# Design review: an antibody Fv against 1,5-anhydro-D-fructose reductase

The starting design was an antibody Fv that sat across helices and neighbouring loops of 1,5-anhydro-D-fructose reductase from Enterobacteriaceae.

Target sequence: MIRFAVVGTNWITRQFVDAAHETGKYKLTAIYSRSLEQAQAFANDYPVEHLFTSLDDLAQSDAVDAVYIASPNSLHFPQTHLFLTHKKHVICEKPLASNIREAEAAIAAAKENQVVLFEAFKTASLPNFQLLQQSLSKNWPPA

Starting design: VH: QVQLQESGPGLVKPSQTLSLTCSFSGFSLSIEGRAVGWIRQPSGKGLEWLAYIDSEDETVYNPSLKSRLTISKDTSKNQVSLKITSVTAADTAVYFCARLSKGRVLYWGQGTLVTVSS VL: DIQMTQSTSSLSASVGDRVTITCRASQRISNRLAWYQQKPGKAVKLLIYYASLLASGVPSRFSGSGSGTDYTLTISSLQQEDFATYFCQQFESDPLTFGQGTKLEIK

Computed backbone of the complex, before any changes:
């Protein structure tokens, strides 16, 4: 069971969480939002034990193995890099980065920290989760 | 945080209309993907789904009861109401308000007993 | 309509026992199954959703499994507070339907 957090509380995030739960292999355990009120509003539909308003606190949390990022595009790379350097698996909505330097930095951080970086395309689907499952199974040590 | 409170008449005579109101707090029904509905339980029996209404005013009714049911909402008051026409003793039950997400019930009210008796 | 069947209406067990409650759907429901706990005088509580995911605050002794048409709720070590009636519910299609319930009695 992979425990994940969401960064971004929009409609595409809801679709991702629903698809992840339908697989039976991923559980939402934390929600991040800049606003506690927005995190609580999302939690009304997706109850979790942890709400965060600090990205650093989320990155340091032991309640989370992976992070799904669907924030505004300009935030994708800095948020992805933060979580990779804290040894979290990252699923980031396209686009991952705005230039090749950022993309290379994200790939390097994932390799250095031995975690999976996955760029999601639009709404999550079962084929996308099968690819993610294969990547995580390959690199996911037993608890 | 999320709270659902049912109110109803307690006692209704046969052939009358049963009216129930659910007052809720801790969430808004104006956000897509949210629904509020009604489930009932006759004494010593199982649960029966009645109806729900979502944020876009789409309504879904139990087909076996559809001709007698009307669900409506008042988002300004955070209320959802159910009417059941032409009631009989078979409509005696505990009625629960329910907050749904994608068909599963996340939150239940405590229920209110309605007895149909002459 | 999808019919949900809990073949056991009542089950007696002792504290510490492993208990399994079964639920069968009349057609495939793609793991869109929930389990609920009902205790006298308390609000009904969601235990499991999508067949196997524990709801927030539910003790880890509860687990769900199954696929297709056959689903189970398991309590790995029964506690005194687990005395209740348990319902399964499908959310694959409308109308939403429930199993008849299984009353768990502690010896």
């Amino acid at each position: 069971m992979i425990r994940f957090a969401v960064v971004g509380t929009n409609w595409i995030t809801r679709q991702f969480v629903d698809a992840a739960h339908e697989t039976g292999k991923y559980k939402l355990t934390a929600i991040y939002s800049r606003s506690l009120e927005q995190a609580q509003a999302f939690a009304n539909d997706y109850p979790v034990e942890h709400l965060f308003t600090s990205l650093d606190d989320l990155a340091q949390s032991d309640a989370v193995d992976a992070v799904y990022i669907a924030s505004p595009n300009s935030l994708h790379f800095p948020q992805t890099h933060l979580f990779l350097t804290h040894k979290k698996h990252v699923i980031c909505e396209k686009p991952l980065a705005s230039n090749i330097r950022e993309a290379e930095a994200a790939i390097a951080a994932a390799k250095e920290n031995q975690v999976v970086l996955f760029e999601a395309f639009k709404t999550a689907s079962l084929p996308n989760f099968q690819l993610l499952q294969q990547s995580l199974s390959k690199n996911w040590p037993p608890a | 945080q999320v709270q659902l409170q049912e109110s109803g008449p307690g006692l209704v005579k046969p052939s009358q209309t049963l009216s129930l109101t659910c007052s809720f707090s801790g969430f808004s029904l104006s956000i897509e993907g949210r629904a509020v509905g009604w489930i009932r339980q006759p004494s010593g029996k199982g649960l029966e789904w009645l109806a729900y209404i979502d944020s876009e005013d789409e309504t879904v009714y139990n087909p076996s009861l559809k001709s007698r049911l009307t669900i409506s909402k008042d988002t300004s008051k955070n209320q959802v109401s159910l009417k059941i026409t032409s009631v009989t003793a078979a409509d005696t039950a505990v009625y629960f308000c329910a907050r749904l997400s994608k068909g599963r019930v996340l939150y239940w009210g405590q229920g209110t007993l309605v007895t149909v008796s002459s | 309509d999808i019919q949900m069947t809990q073949s056991t209406s009542s089950l007696s067990a002792s504290v510490g026992d492993r208990v399994t409650i079964t639920c069968r759907a009349s057609q495939r429901i793609s793991n869109r199954l929930a389990w609920y706990q009902q205790k006298p005088g308390k609000a009904v509580k969601l235990l499991i959703y999508y067949a196997s995911l524990l709801a927030s605050g539910v003790p880890s002794r509860f687990s769900g499994s199954g696929s297709g048409t056959d689903y189970t709720l398991t309590i790995s070590s029964l506690q005194q507070e687990d005395f209740a009636t348990y319902f399964c519910q499908q959310f694959e299609s409308d109308p939403l339907t429930f199993g008849q319930g299984t009353k768990l009695e502690i010896k």

HC and LC mark the binder's heavy and light chains, each numbered sequentially; residues without either label belong to the target. All structures and outcomes were computational predictions, and none was checked by experiment.

Basic side chains met acidic residues on the target's helices: HC Arg34 and HC Arg99 formed salt bridges with Asp45, HC Lys102 with Asp18, and LC Arg32 with Glu22. HC Leu106 also rested against Asp45, while LC Tyr49, LC Tyr50 and LC Leu53 gathered around His21.

## 1. LC p.Leu53Gln

The mutation LC p.Leu53Gln, in CDR-L2, was inferior to the starting design by the score. Leucine had lain against Met1 and His21, whereas the glutamine variant could not be placed reliably on the target. A polar amide probably suited this spot less well than a hydrocarbon side chain.

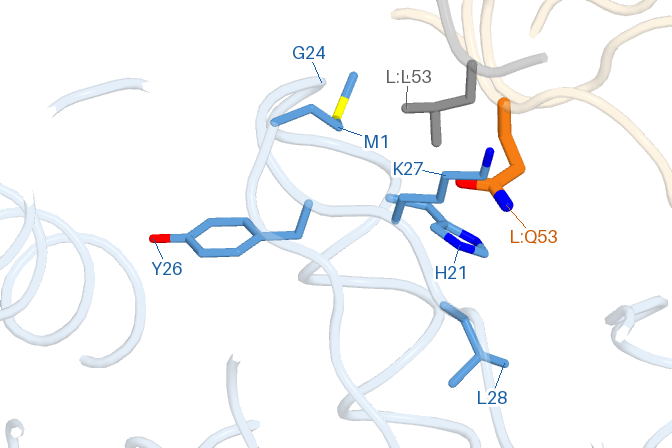
LC p.Leu53Gln is shown near Met1, His21 and Lys27, with the old side chain gray, the new one orange and target residues blue. Here and below, any dashes link polar atoms that lie close in one sampled model; the text goes by what most predictions agree on, which may be fewer bonds.

## 2. LC p.Tyr50Asn

By the score, LC p.Tyr50Asn was inferior. This CDR-L2 tyrosine had covered His21 and Glu22, and no dependable binding arrangement emerged with asparagine. The short amide presumably could not stand in for the full tyrosine side chain.

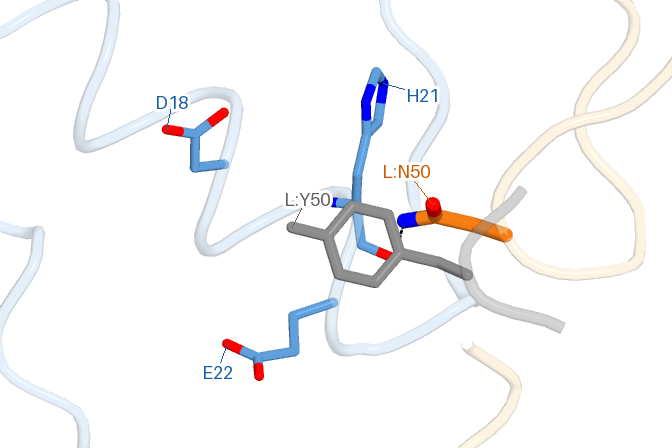
LC p.Tyr50Asn is shown with Asp18, His21 and Glu22.

## 3. LC p.Tyr50Phe

LC p.Tyr50Phe also proved inferior by the score. Phenylalanine kept an aromatic ring for His21 and Glu22, yet the binder's placement became uncertain. This suggested that the hydroxyl mattered, although the starting contacts showed no hydrogen bond to explain why.

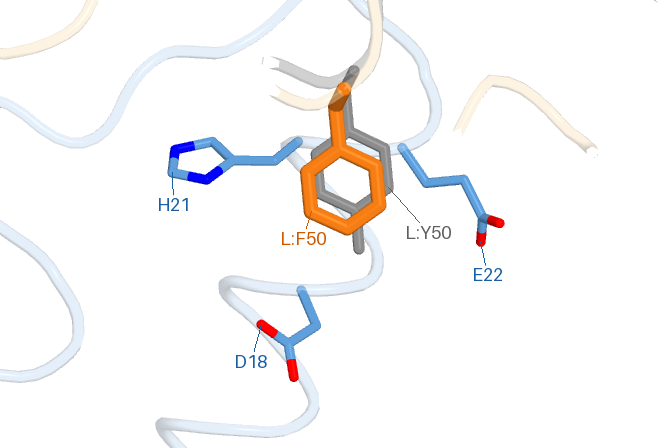
LC p.Tyr50Phe appears beside Asp18, His21 and Glu22.

## 4. HC p.Arg34Lys

In CDR-H1, HC p.Arg34Lys gave an inferior score. Arginine had pressed against Asp45 and formed a salt bridge with it, despite lying near the positive Arg14. Lysine preserved the charge but yielded no convincing complex, so the reach and flat shape of the guanidinium group may have been important.

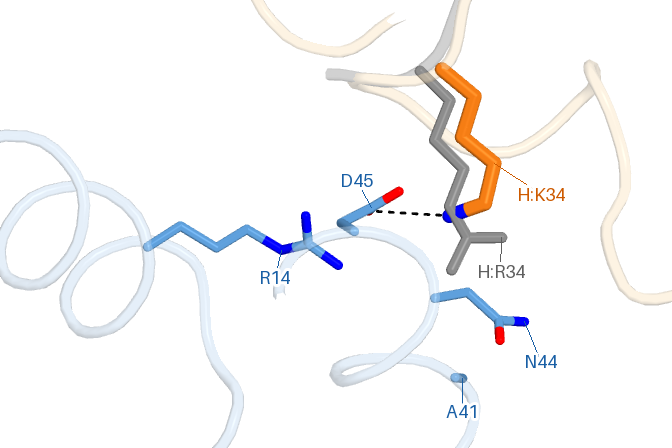
HC p.Arg34Lys is shown among Arg14, Ala41, Asn44 and Asp45.

## 5. HC p.Lys102Ser

The CDR-H3 mutation HC p.Lys102Ser was inferior by the score. Lysine had lain along Asp18 and paired with its charge, and with serine the binding mode was unresolved. A short, neutral side chain could not form that salt bridge, which was the likely cost.

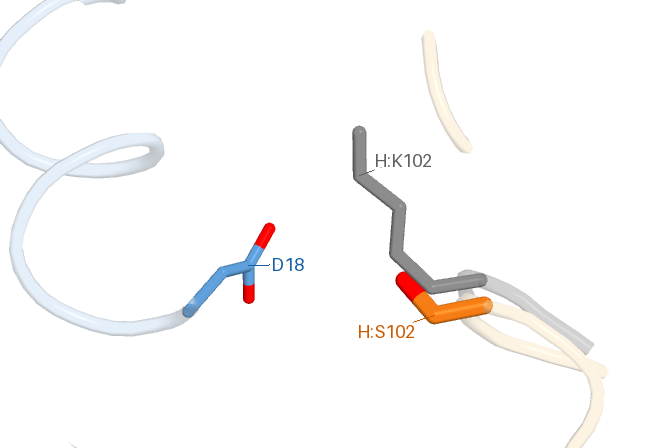
HC p.Lys102Ser is shown next to Asp18.

## 6. LC p.Ser52Thr

LC p.Ser52Thr left the score essentially unchanged. Serine in CDR-L2 had only grazed the loop residue Gly24, while threonine hydrogen-bonded to its backbone. Such a bond may add little when it replaces one to water. The mutation was not kept, and the start remained the best design so far.

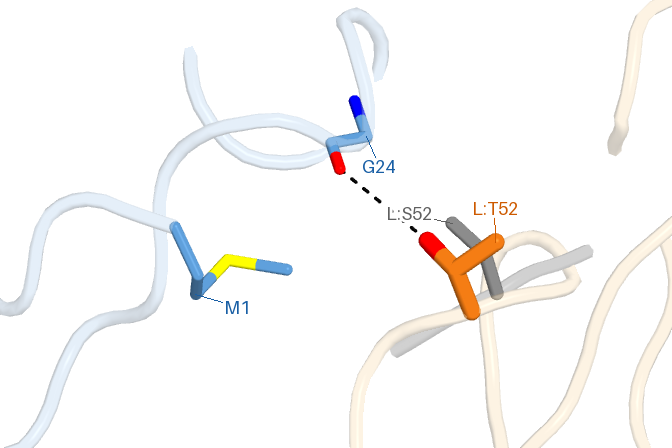
LC p.Ser52Thr appears with Met1 and Gly24.

## 7. HC p.Leu106Tyr

With HC p.Leu106Tyr, in CDR-H3, the design was inferior by the score. Leucine had rested on Asp45, but the tyrosine variant had no trustworthy placement. The larger ring may have fitted poorly beside the salt bridges to that aspartate.

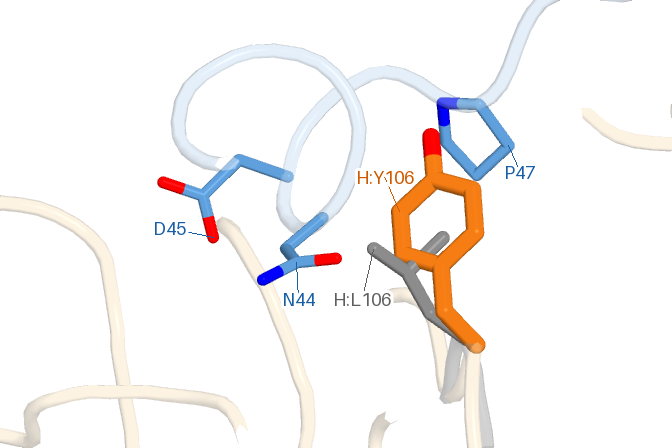
HC p.Leu106Tyr is shown with Asn44, Asp45 and Pro47.

## 8. HC p.Leu106Val

HC p.Leu106Val likewise came out inferior by the score. Valine stayed nonpolar, yet no reliable model showed it taking over leucine's contact with Asp45. It is shorter and branches nearer the backbone, so the position appeared to depend on shape as well as hydrophobicity.

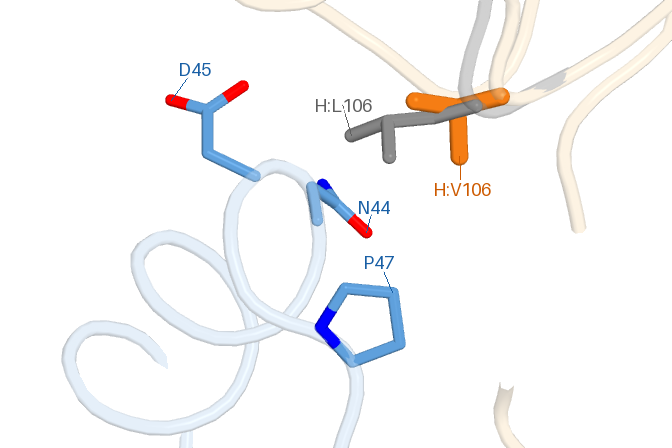
HC p.Leu106Val appears beside Asn44, Asp45 and Pro47.

## 9. LC p.Tyr50Val

The score for LC p.Tyr50Val was inferior to that of the best design so far. Tyrosine's contacts with His21 and Glu22 gave way to an ill-defined interface. A small hydrophobic group probably could not span both helix residues.

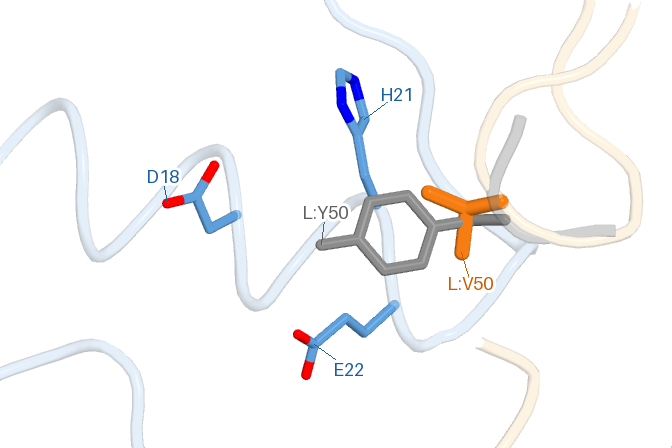
LC p.Tyr50Val is shown near Asp18, His21 and Glu22.

## 10. LC p.Tyr50Thr

LC p.Tyr50Thr was inferior by the score as well. Threonine offered His21 and Glu22 a hydroxyl without a ring, and the complex could not be modelled with confidence. Together with the earlier steps here, this implied that tyrosine's ring and hydroxyl were needed in combination.

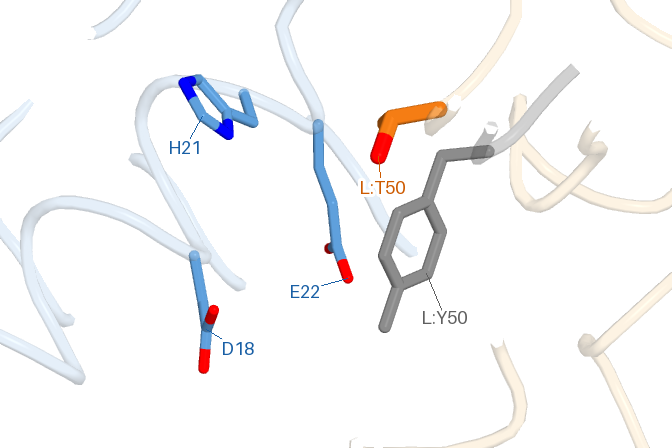
LC p.Tyr50Thr is drawn with Asp18, His21 and Glu22.

## 11. HC p.Leu106Arg

HC p.Leu106Arg produced a design inferior by the score. Although leucine's partner Asp45 was acidic, arginine gave no credible bound structure. HC Arg34 and HC Arg99 already engaged that aspartate, so the mutation may have crowded positive charges together while sacrificing leucine's fit.

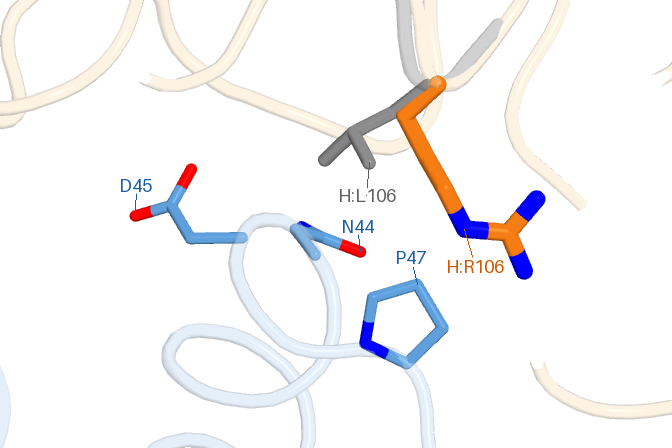
HC p.Leu106Arg is laid onto the earlier design's pose, beside Asn44, Asp45 and Pro47.

## 12. LC p.Arg32Thr

In CDR-L1, LC p.Arg32Thr was inferior by the score. Arginine had formed a salt bridge with Glu22, and the threonine variant's position on the target was uncertain. Loss of the charge pair was the probable cause, and the starting design still stood.

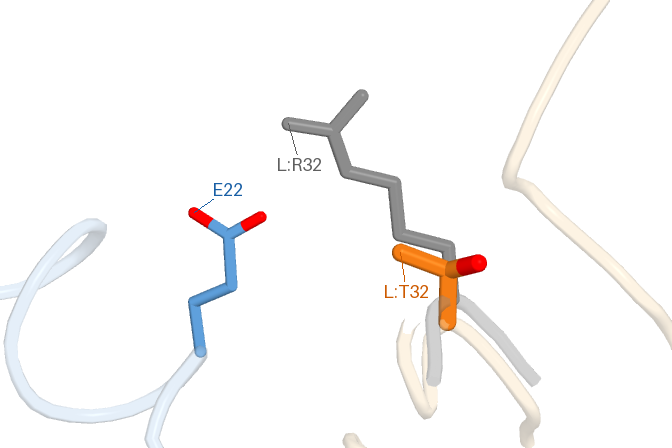
LC p.Arg32Thr is shown next to Glu22.

## 13. LC p.Leu53Val

LC p.Leu53Val was superior by the score and became the best design so far. Valine kept leucine's contact with His21 and exchanged Met1 for the strand residue Lys27. Elsewhere, LC Tyr49 left His21 to lie against Pro47 and hydrogen-bond to its backbone. The backbone hydrogen bonds from HC Gly26 to Asn44 and from LC Leu54 to Lys27 were lost.

Set beside the glutamine result, this suggested a preference for a compact, nonpolar side chain. Because contacts shifted on both chains, the benefit may also have come from a reseating of the whole Fv.

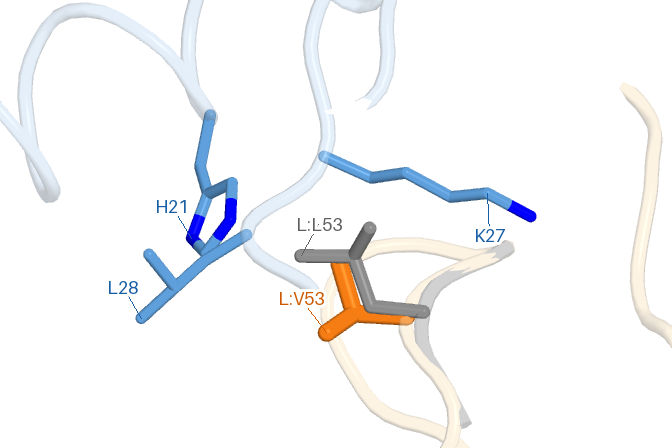
LC p.Leu53Val is shown near His21, Lys27 and Leu28, with the old binder laid onto the new pose.

## 14. LC p.Tyr49Phe

Added to the valine design, the framework mutation LC p.Tyr49Phe was superior by the score and was carried forward. Tyrosine had touched Pro47 and bonded to its backbone, whereas phenylalanine lay against His21. HC Gly26 recovered its hydrogen bond to Asn44, and packing was gained between HC Arg99 and Asn44 and between HC Lys102 and Asp18. HC Arg34 was no longer close to Arg14, but both it and HC Leu106 lost their packing against Asp45.

Removing the hydroxyl plausibly freed the ring to settle on the histidine. The same substitution had been inferior at LC position 50, so neighbouring tyrosines had to be judged separately.

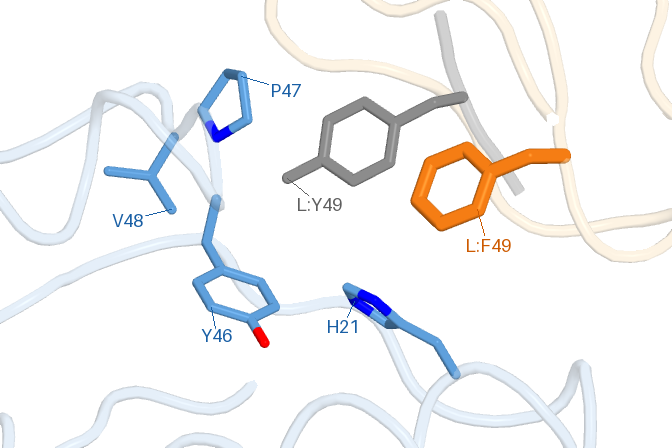
LC p.Tyr49Phe appears among His21, Tyr46, Pro47 and Val48.

## 15. HC p.Ser101Phe

HC p.Ser101Phe, in CDR-H3, was superior by the score to the best design so far and was kept. Serine had scarcely reached Asp45, while phenylalanine packed against both Asp45 and the loop residue Tyr46. HC Arg34 and HC Leu106 regained their packing on Asp45, although HC Arg34 again lay near Arg14 and HC Arg99 lost its packing on Asn44. The ring probably filled space that serine had left open, burying enough surface to outweigh those costs.

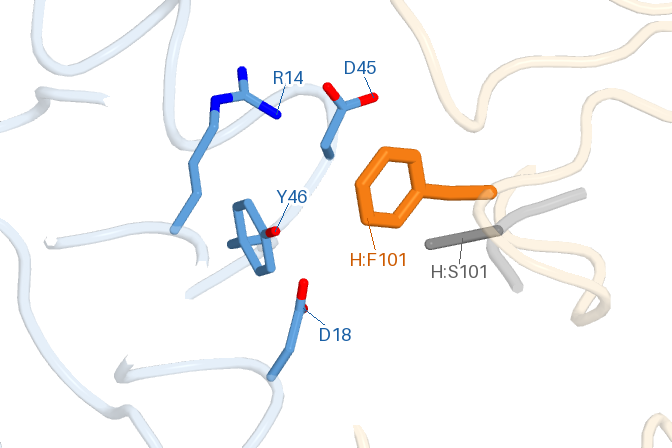
HC p.Ser101Phe is shown with Arg14, Asp18, Asp45 and Tyr46.

## The resulting design

The best design overall combined LC p.Tyr49Phe/p.Leu53Val with HC p.Ser101Phe. It was far superior to the start by the score, and its interface was predicted with confidence.

Final design: VH: QVQLQESGPGLVKPSQTLSLTCSFSGFSLSIEGRAVGWIRQPSGKGLEWLAYIDSEDETVYNPSLKSRLTISKDTSKNQVSLKITSVTAADTAVYFCARLFKGRVLYWGQGTLVTVSS VL: DIQMTQSTSSLSASVGDRVTITCRASQRISNRLAWYQQKPGKAVKLLIFYASVLASGVPSRFSGSGSGTDYTLTISSLQQEDFATYFCQQFESDPLTFGQGTKLEIK

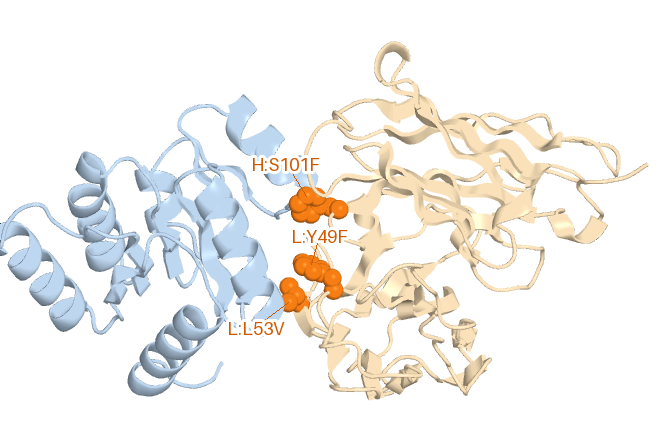
The final complex is shown with the target pale blue, the binder pale orange and the side chains that differ from the start as orange spheres.

## What the predictions favored

The predictions favored long, basic side chains facing the target's acidic helix residues: HC Arg34 and HC Arg99 at Asp45, HC Lys102 at Asp18, and LC Arg32 at Glu22. Around Asp45 and the adjoining loop, they preferred an aromatic ring at HC position 101 and leucine at HC position 106. Around His21, they favored phenylalanine at LC position 49, tyrosine at LC position 50 and compact, nonpolar valine at LC position 53.

They argued against replacing salt-bridge partners with short, neutral residues, placing a polar amide at LC position 53, or changing the size or charge of HC Leu106. Even conservative exchanges were disfavored at HC Arg34 and LC Tyr50, and an added hydrogen bond at LC position 52 brought no clear predicted benefit.